Variants of a nanobody against the hydrogenase assembly chaperone HypC/HupF

The starting design is a 122-residue nanobody (VHH) that sits across strands and loops of its target, the bacterial hydrogenase assembly chaperone HypC/HupF.

Target sequence: MCLAIPARIVSIEDFLAKVDMMGNERVVGTHLVPDAQVGDYVLVHAGFAIEVVDQRYAEETVELLIEEANAREEL

Starting binder sequence: EVQLVESGGRLVRTGGSLRLSCAASGRNFSSYLYGWFRQAPGKEREVVAAILVSINKTWHADFVKGRFTISRDNAKNTVYLQMNSLKPEDTAVYYCAAQRIDLESDTMEEYWGQGTQVTVSS

Predicted complex (target, then binder):
């Protein structure tokens, strides 16, 4: 899987969603996951949600991204 | 600017096959999501299939699953819709669209082709 960033859907209008992406509100397209609902967690790539994931997976993915960012900073 | 030109729509018999093409001009072909949409007379436009070209991630509506396949050819800057086992219900104008979202500005680029007619006869 290419790099994808987890986000939680806050609202959906048509094929656009507002999401909470690691503490930032963003707009993403939902064309690839049209059954996604408000409150679902998704992986985002290139501005589009590509997969609905469960909350645990999203939280673990966020932890890995934070660990990666911290490792780069220490170097 | 992206320009999209659909081609390949024609009259076919029930059970037949057809391949639609959407040729994209402009830069950054692989930075867009492409979609096939269709609209039959008196009905709302509906999404048929989509592809995020950069990672070759596809989605197909349930009403076409197993019969239609979206794909791309990066060398030709072209997206395809392979349509098999066609039914009279598939009769519609088929549109190609390209979309890209800028996460920092929360704005969407959206481009549409002119459409190509597919007619499936009994």
């Amino acid at each position: 899987m290419c790099l994808a960033i987890p986000a939680r859907i806050v609202s959906i209008e048509d094929f656009l969603a507002k999401v909470d992406m690691m503490g930032n509100e963003r707009v993403v397209g939902t064309h690839l996951v049209p059954d996604a609902q408000v409150g679902d967690y998704v992986l985002v790539h290139a501005g589009f949600a590509i997969e609905v994931v469960d909350q645990r997976y999203a939280e673990e993915t966020v932890e890995l991204l934070i660990e990666e960012a911290n490792a780069r900073e220490e170097l | 600017e992206v320009q999209l030109v659909e081609s390949g729509g024609r009259l076919v018999r029930t059970g037949g096959s057809l391949r639609l093409s959407c040729a994209a001009s402009g830069r950054n072909f692989s930075s867009y999501l492409y979609g096939w949409f269709r609209q039959a007379p008196g009905k709302e436009r509906e999404v048929v299939a989509a592809i995020l070209v950069s990672i070759n991630k596809t989605w197909h509506a349930d009403f076409v699953k197993g019969r239609f396949t979206i794909s791309r050819d990066n060398a030709k800057n072209t997206v395809y819709l392979q349509m098999n086992s066609l039914k009279p219900e598939d009769t519609a104008v088929y549109y190609c669209a390209a979309q890209r979202i800028d996460l920092e500005s929360d704005t969407m680029e959206e481009y549409w082709g002119q459409g190509t007619q597919v007619t499936v006869s009994s």

Numbering is sequential along each chain and follows no antibody scheme. All structures and changes in binding are computed predictions, not measurements.

The binder engages mainly through its complementarity-determining regions (CDRs). In CDR1, Leu33 rests against target His31, Leu32 and Phe48. In CDR2, Leu52, Lys57 and Trp59 gather around target Leu32, while Ile55 meets target Cys2, His45 and Ile50. CDR3 contributes Gln99, Ile101, Leu103, Asp106 and Met108, and framework Val47 touches target Phe15. Each variant is made from the best design so far and compared with it.

1. With arginine in place of Ser54 in CDR2, the predicted affinity of the binder for the target falls. The serine only grazes target His45, yet the arginine variant cannot be placed reliably on the target. A long, positive side chain may be hard to accommodate at this edge.

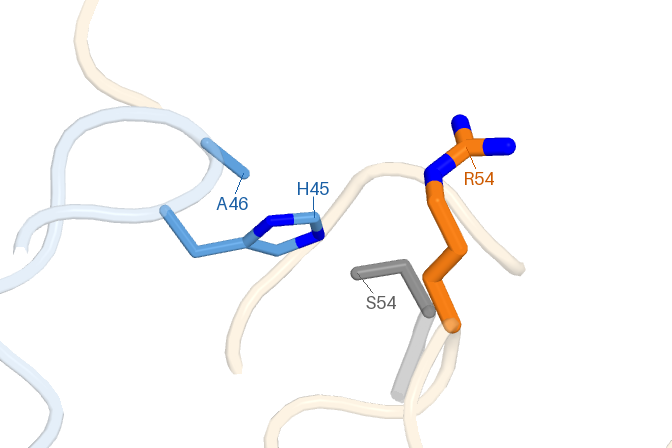
Arginine (orange) in place of binder Ser54 (gray), with target His45 and Ala46 (blue). Each close-up shows one of several predicted models, with close polar atoms joined by dashes; only those that persist from model to model count as bonds in the text.

2. Put simply, tryptophan in place of Leu33 and leucine in place of Trp59 are predicted to make the binder stick less tightly. Leu33 fits against target His31, Leu32 and Phe48, and Trp59 covers target Leu32 and Pro34. After the exchange, the binding arrangement is uncertain. Crowding in CDR1 or lost coverage in CDR2 could be responsible.

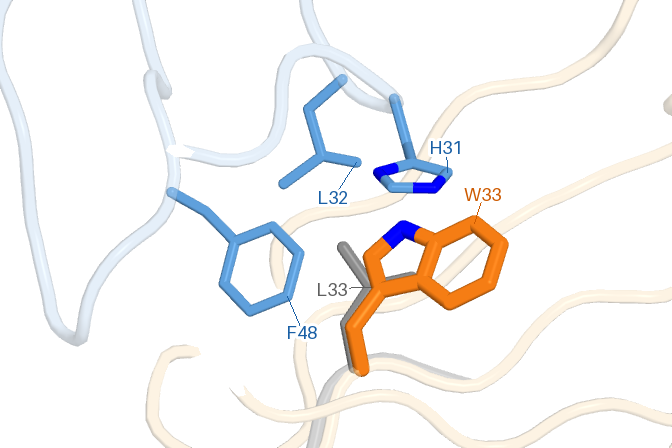
Tryptophan in place of binder Leu33, with target His31, Leu32 and Phe48.

3. Introduced into CDR2, tryptophan in place of Leu52 and methionine in place of Lys57 compromise the predicted affinity. Both original residues touch target Leu32, and Leu52 also meets target Phe48. No dependable complex emerges for the variant. The indole may be too large for this nonpolar patch, although its effect cannot be separated from that of the methionine.

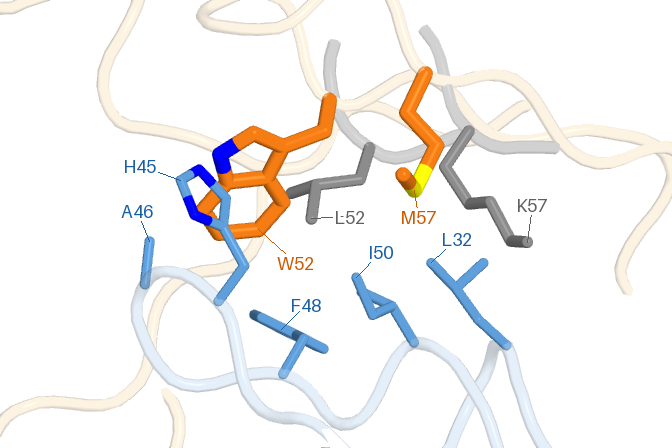
Tryptophan and methionine in place of binder Leu52 and Lys57, with target Leu32, Phe48 and Ile50.

4. With tryptophan in place of Ile55 and tyrosine in place of Thr58, the computed affinity falls. Ile55 lies against target Cys2, His45 and Ile50, whereas Thr58 only brushes target Leu32. The variant has no well-defined position on the target, perhaps because one or both aromatic rings disturb the seating of CDR2.

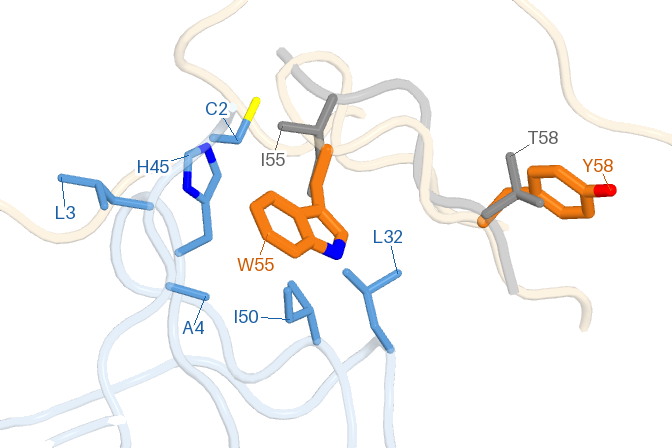
Tryptophan and tyrosine in place of binder Ile55 and Thr58, with target Cys2, Leu32, His45 and Ile50.

5. Aspartate in place of Ile101 in CDR3 is predicted to make the binder stick less tightly. The isoleucine sits against target Val28 and Phe48, and the aspartate variant yields no trustworthy placement. A carboxylate would probably have to shed water here without finding a polar partner.

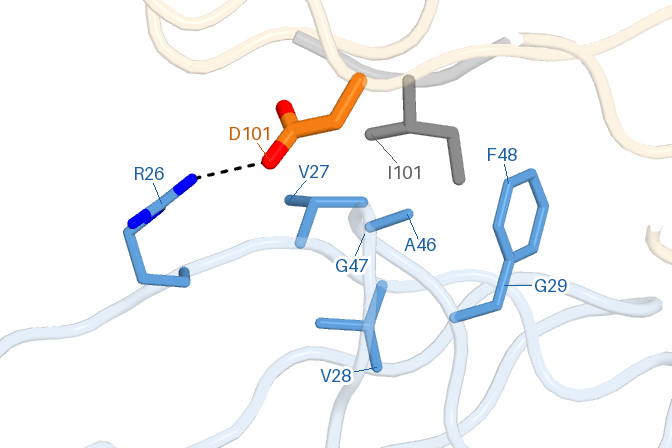
Aspartate in place of binder Ile101, with target Val28, Gly47 and Phe48.

6. Introduced alone, tyrosine in place of Leu52 severely compromises the predicted affinity. The leucine nestles against target Leu32 and Phe48, whereas the tyrosine variant cannot be positioned with confidence. As with the tryptophan in variant 3, a rigid ring may fit poorly in a space that suits a branched aliphatic group.

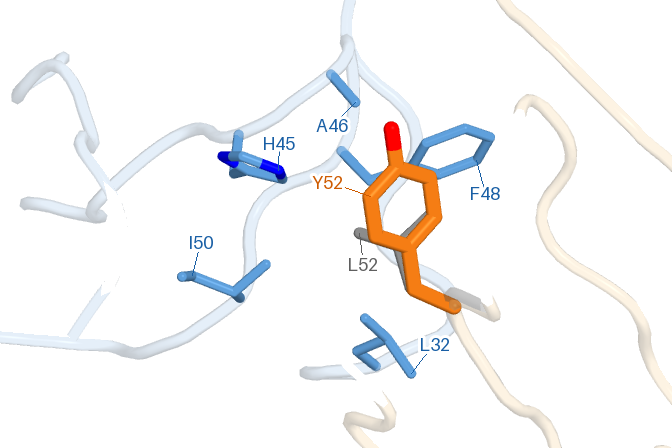
Tyrosine in place of binder Leu52, laid onto the earlier design's pose, with target Leu32 and Phe48.

7. With valine in place of Ile101, the predicted affinity stays about where it was. Valine keeps the contact with target Val28 and trades target Phe48 for Gly47. Set beside the aspartate result, this suggests that nonpolar character matters more here than exact size. The starting design remains the best design so far.

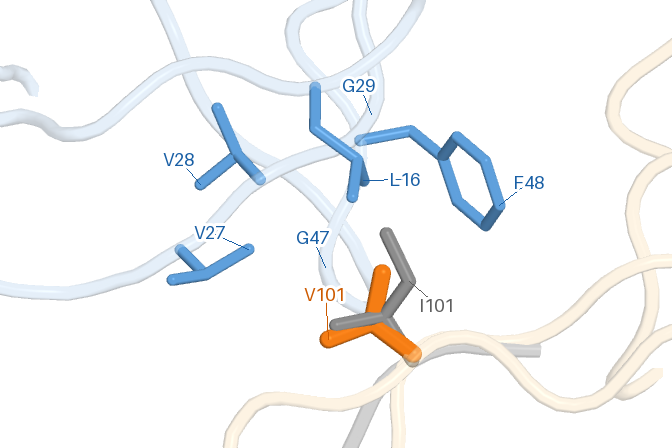
Valine in place of binder Ile101, with target Val28, Gly47 and Phe48.

8. Put simply, leucine in place of Arg100 and glutamate in place of Leu103, both in CDR3, are predicted to make the binder stick more tightly. Position 100 hardly reaches target Phe48 before or after. Leu103 simply rests on target Gly47, whereas Glu103 hydrogen-bonds to that residue's backbone and uses its own backbone to bond to target Arg26. These polar contacts offer a plausible explanation, although this variant alone cannot divide the credit. Both mutations are carried forward.

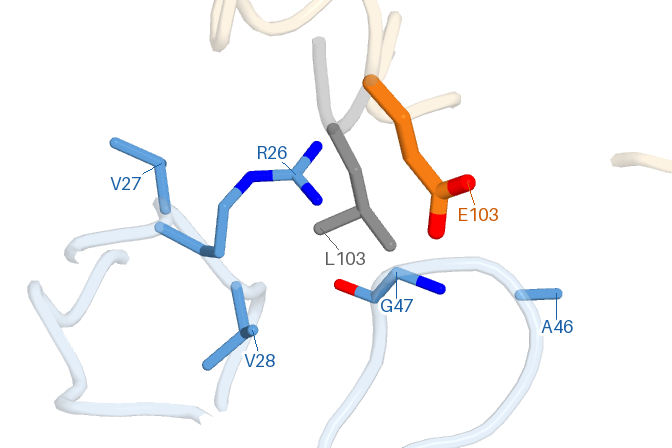
Glutamate in place of binder Leu103, with target Arg26, Ala46 and Gly47.

9. Introduced into CDR3, tyrosine in place of Met108 roughly conserves the predicted affinity. Either side chain leans on target Leu16. Elsewhere, binder Gln99 gains contact with target Phe48, while binder Lys57 loses contact with target Ile50. The ring brings no evident net benefit and is not kept.

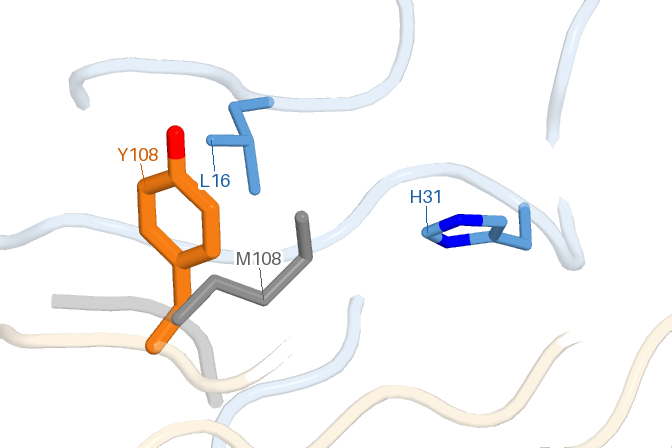
Tyrosine in place of binder Met108, with target Leu16 and His31.

10. With phenylalanine in place of Leu100 and glycine in place of Asp106, the modelled affinity falls. Position 100 still only skims target Phe48. Asp106 lies against target Arg26 and Val27 and forms a salt bridge with the arginine, whereas glycine makes no lasting contact. The lost charge pair or a more flexible CDR3 may explain the decline, which comes even though binder Ile101 gains contact with target Val28.

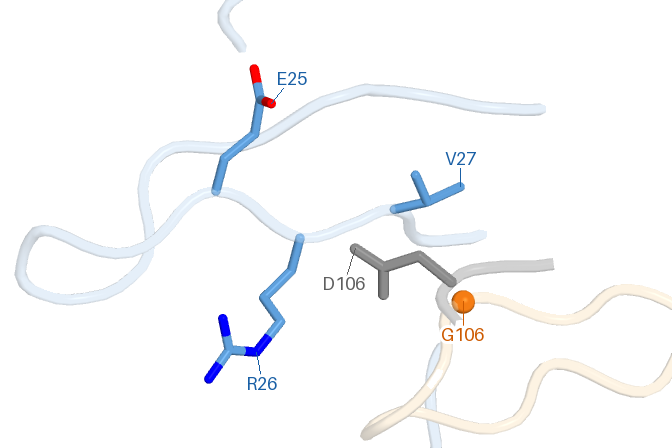
Glycine in place of binder Asp106, with target Glu25, Arg26 and Val27.

11. Threonine in place of Met108 is predicted to make the binder stick more tightly. The contact with target Leu16 persists. Binder Gln99 gives up its hydrogen bond to target His31 and gains contact with target Phe48, while binder Ile101 picks up target Val28. A shorter, branched side chain may let CDR3 settle more favorably. The mutation is carried forward.

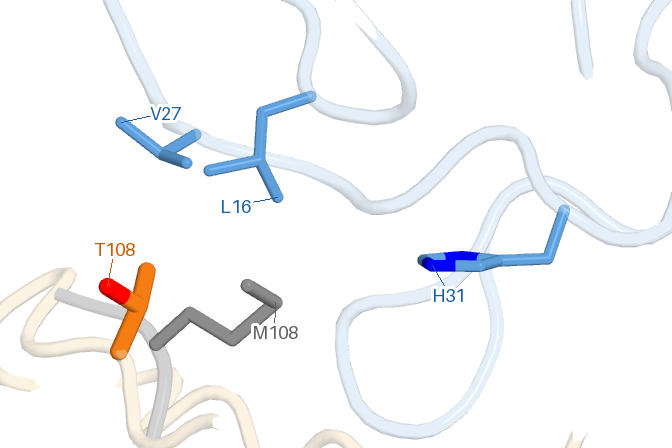
Threonine in place of binder Met108, with target Leu16, Val27 and His31.

12. Returned to the binder, leucine in place of Glu103 severely compromises the predicted affinity. Leucine retains the backbone hydrogen bond to target Arg26 and still touches target Gly47, but loses the hydrogen bond to Gly47 and the contact with target Ala46. The salt bridge from binder Asp106 to target Arg26 also disappears, and binder Gln99 switches from packing to hydrogen bonding at target His31. This isolated reversal supports a substantial role for the glutamate in variant 8.

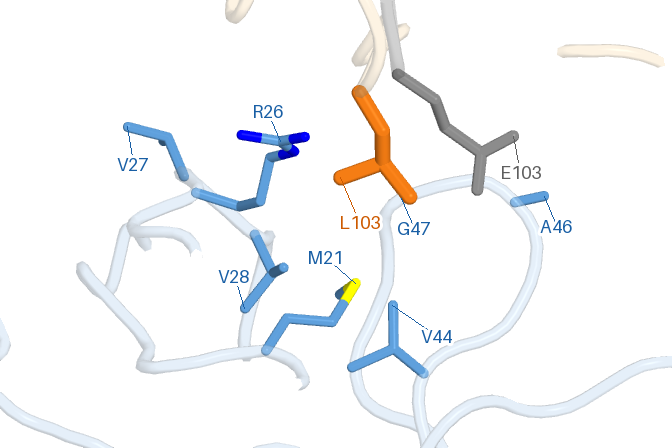
Leucine in place of binder Glu103, with target Arg26, Ala46 and Gly47.

13. With histidine in place of Leu52, the predicted affinity falls sharply. The snug fit against target Leu32 and Phe48 gives way to a complex too uncertain to interpret. Histidine is smaller than tyrosine or tryptophan, so a flat shape and polar atoms may matter as much as bulk on this hydrophobic patch.

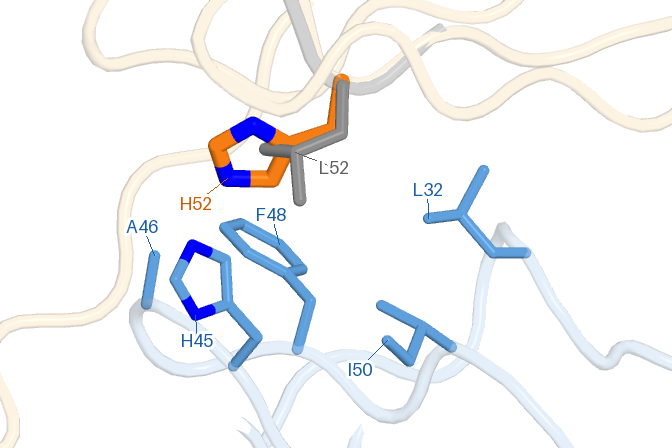
Histidine in place of binder Leu52, with target Leu32, His45 and Phe48.

14. Put simply, tyrosine in place of Glu103 is expected to make the binder stick less tightly. Tyrosine lies against target Arg26, Val27 and Gly47 and bonds to the Val27 backbone, giving up the glutamate's hydrogen bonds. Binder Asp106 loses its packing and salt bridge with target Arg26, and binder Thr108 leaves target Leu16. The ring appears to make its contacts at the expense of its neighbors.

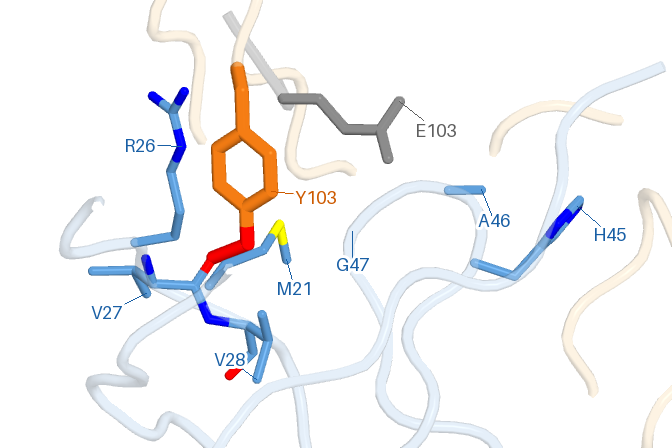
Tyrosine in place of binder Glu103, with target Arg26, Val27 and Gly47.

15. Introduced together, aspartate in place of Ala50 in CDR2 and tyrosine in place of Gln99 in CDR3 improve the predicted affinity. Their partners are unchanged: position 50 touches target His31, and position 99 touches target His31 and Phe48. The contacts therefore do not explain the gain. Tyrosine may fit those rings better, or aspartate may suit the polar histidine, but neither mutation is tested alone. Both are carried forward.

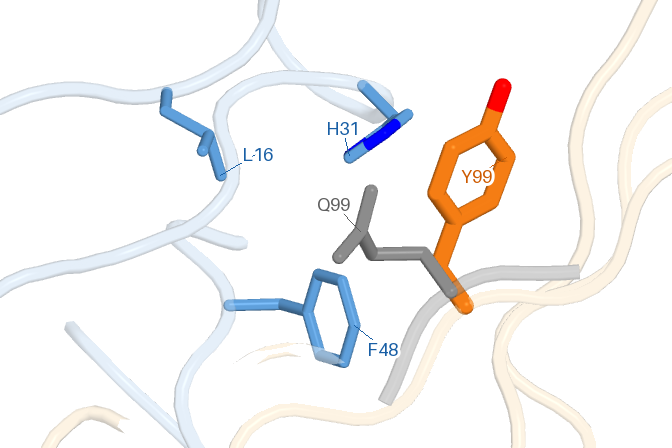
Tyrosine in place of binder Gln99, with target Leu16, His31 and Phe48.

16. With aspartate in place of Glu103, the computed affinity stays about where it was. The shorter acid keeps the backbone hydrogen bond to target Arg26 but no longer reaches target Ala46 or Gly47. Since leucine and tyrosine both fare worse than glutamate, negative charge near the arginine may matter more than the bond to Gly47. The best design so far keeps Glu103.

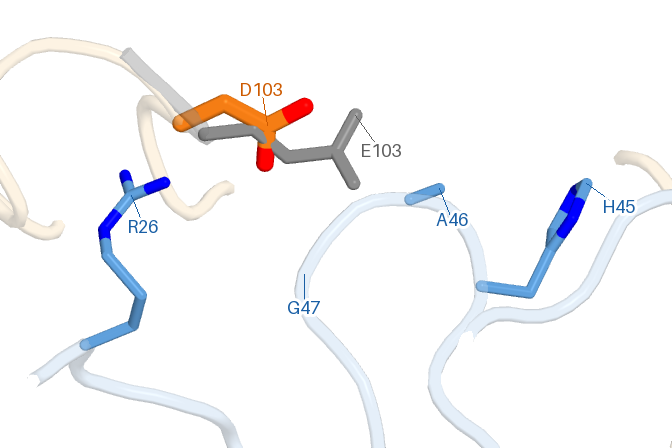
Aspartate in place of binder Glu103, with target Arg26, Ala46 and Gly47.

17. Isoleucine in place of Thr108 is predicted to leave the binder sticking much as before. It maintains the contact with target Leu16 and also reaches target Val27. Both side chains branch at the beta carbon, suggesting that this shape counts for more than the threonine hydroxyl. Thr108 is retained.

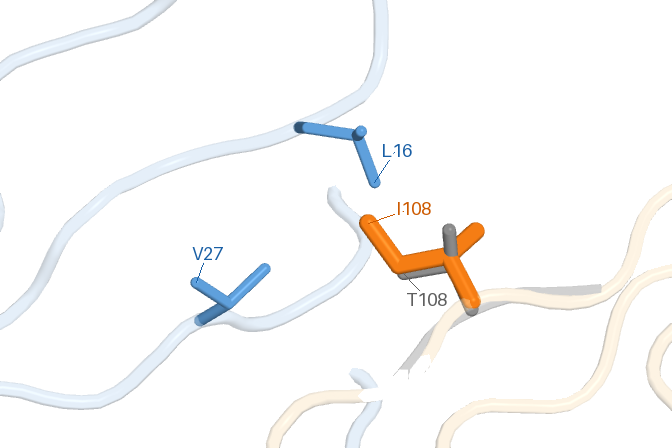
Isoleucine in place of binder Thr108, with target Leu16 and Val27.

18. Introduced together, threonine in place of Ile55 and arginine in place of Asp106 severely compromise the predicted affinity. Thr55 still touches target His45 but loses target Ile50. Arg106 bonds to the backbone of target Glu25, abandoning the aspartate's contacts with target Arg26 and Val27, including the salt bridge. Binder Lys57 also leaves target Leu32, and binder Glu103 loses its bond to target Arg26 and its contact with target Ala46. Repulsion between the arginines and reduced nonpolar packing in CDR2 could both contribute.

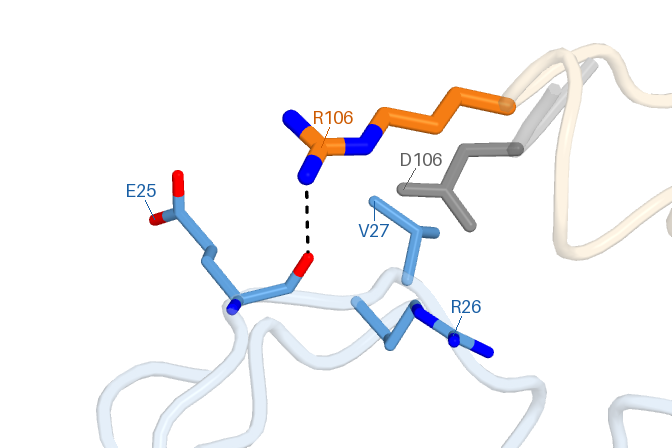
Arginine in place of binder Asp106, with target Glu25, Arg26 and Val27.

The best design overall is variant 15, which differs from the start in carrying Asp50, Tyr99, Leu100, Glu103 and Thr108. Its predicted binding is far better than that of the starting design, and its interface is modelled with confidence.

Final binder sequence: EVQLVESGGRLVRTGGSLRLSCAASGRNFSSYLYGWFRQAPGKEREVVADILVSINKTWHADFVKGRFTISRDNAKNTVYLQMNSLKPEDTAVYYCAAYLIDEESDTTEEYWGQGTQVTVSS

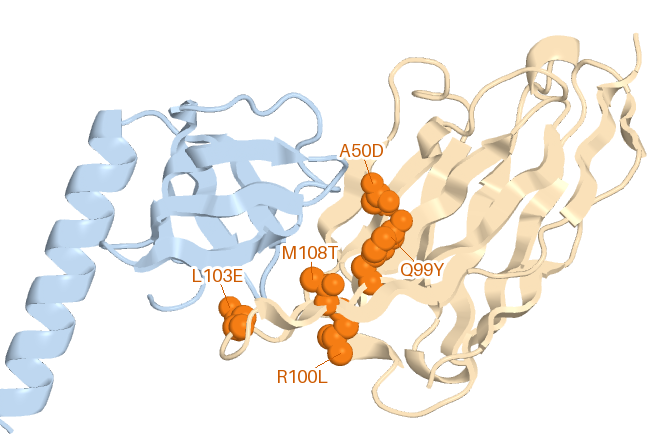
The whole final complex, with the target pale blue, the binder pale orange and side chains that differ from the start as orange spheres.

Against this target, the predictions favor aliphatic side chains over the hydrophobic surface formed by its Val28, Leu32, Phe48 and Ile50. The evidence is clearest for leucine at binder position 52 and isoleucine or valine at 101. Binder Leu33, Ile55, Lys57 and Trp59 extend this packing, although they are only mutated in pairs, and framework Phe37 and Val47 cover target Phe15. Around target His31, binder Asp50 and Tyr99 are favored as a pair. Near target Arg26, the preference is for acids, with glutamate or aspartate at binder position 103 and probably aspartate at 106. Threonine or isoleucine at binder position 108 suits target Leu16.

In the binder, the predictions disfavor aromatic rings at 52, arginine at 54, aspartate at 101, and leucine or tyrosine at 103. On the less direct evidence of paired mutations, they also disfavor tryptophan at 33 or 55 and removal or reversal of the charge at 106.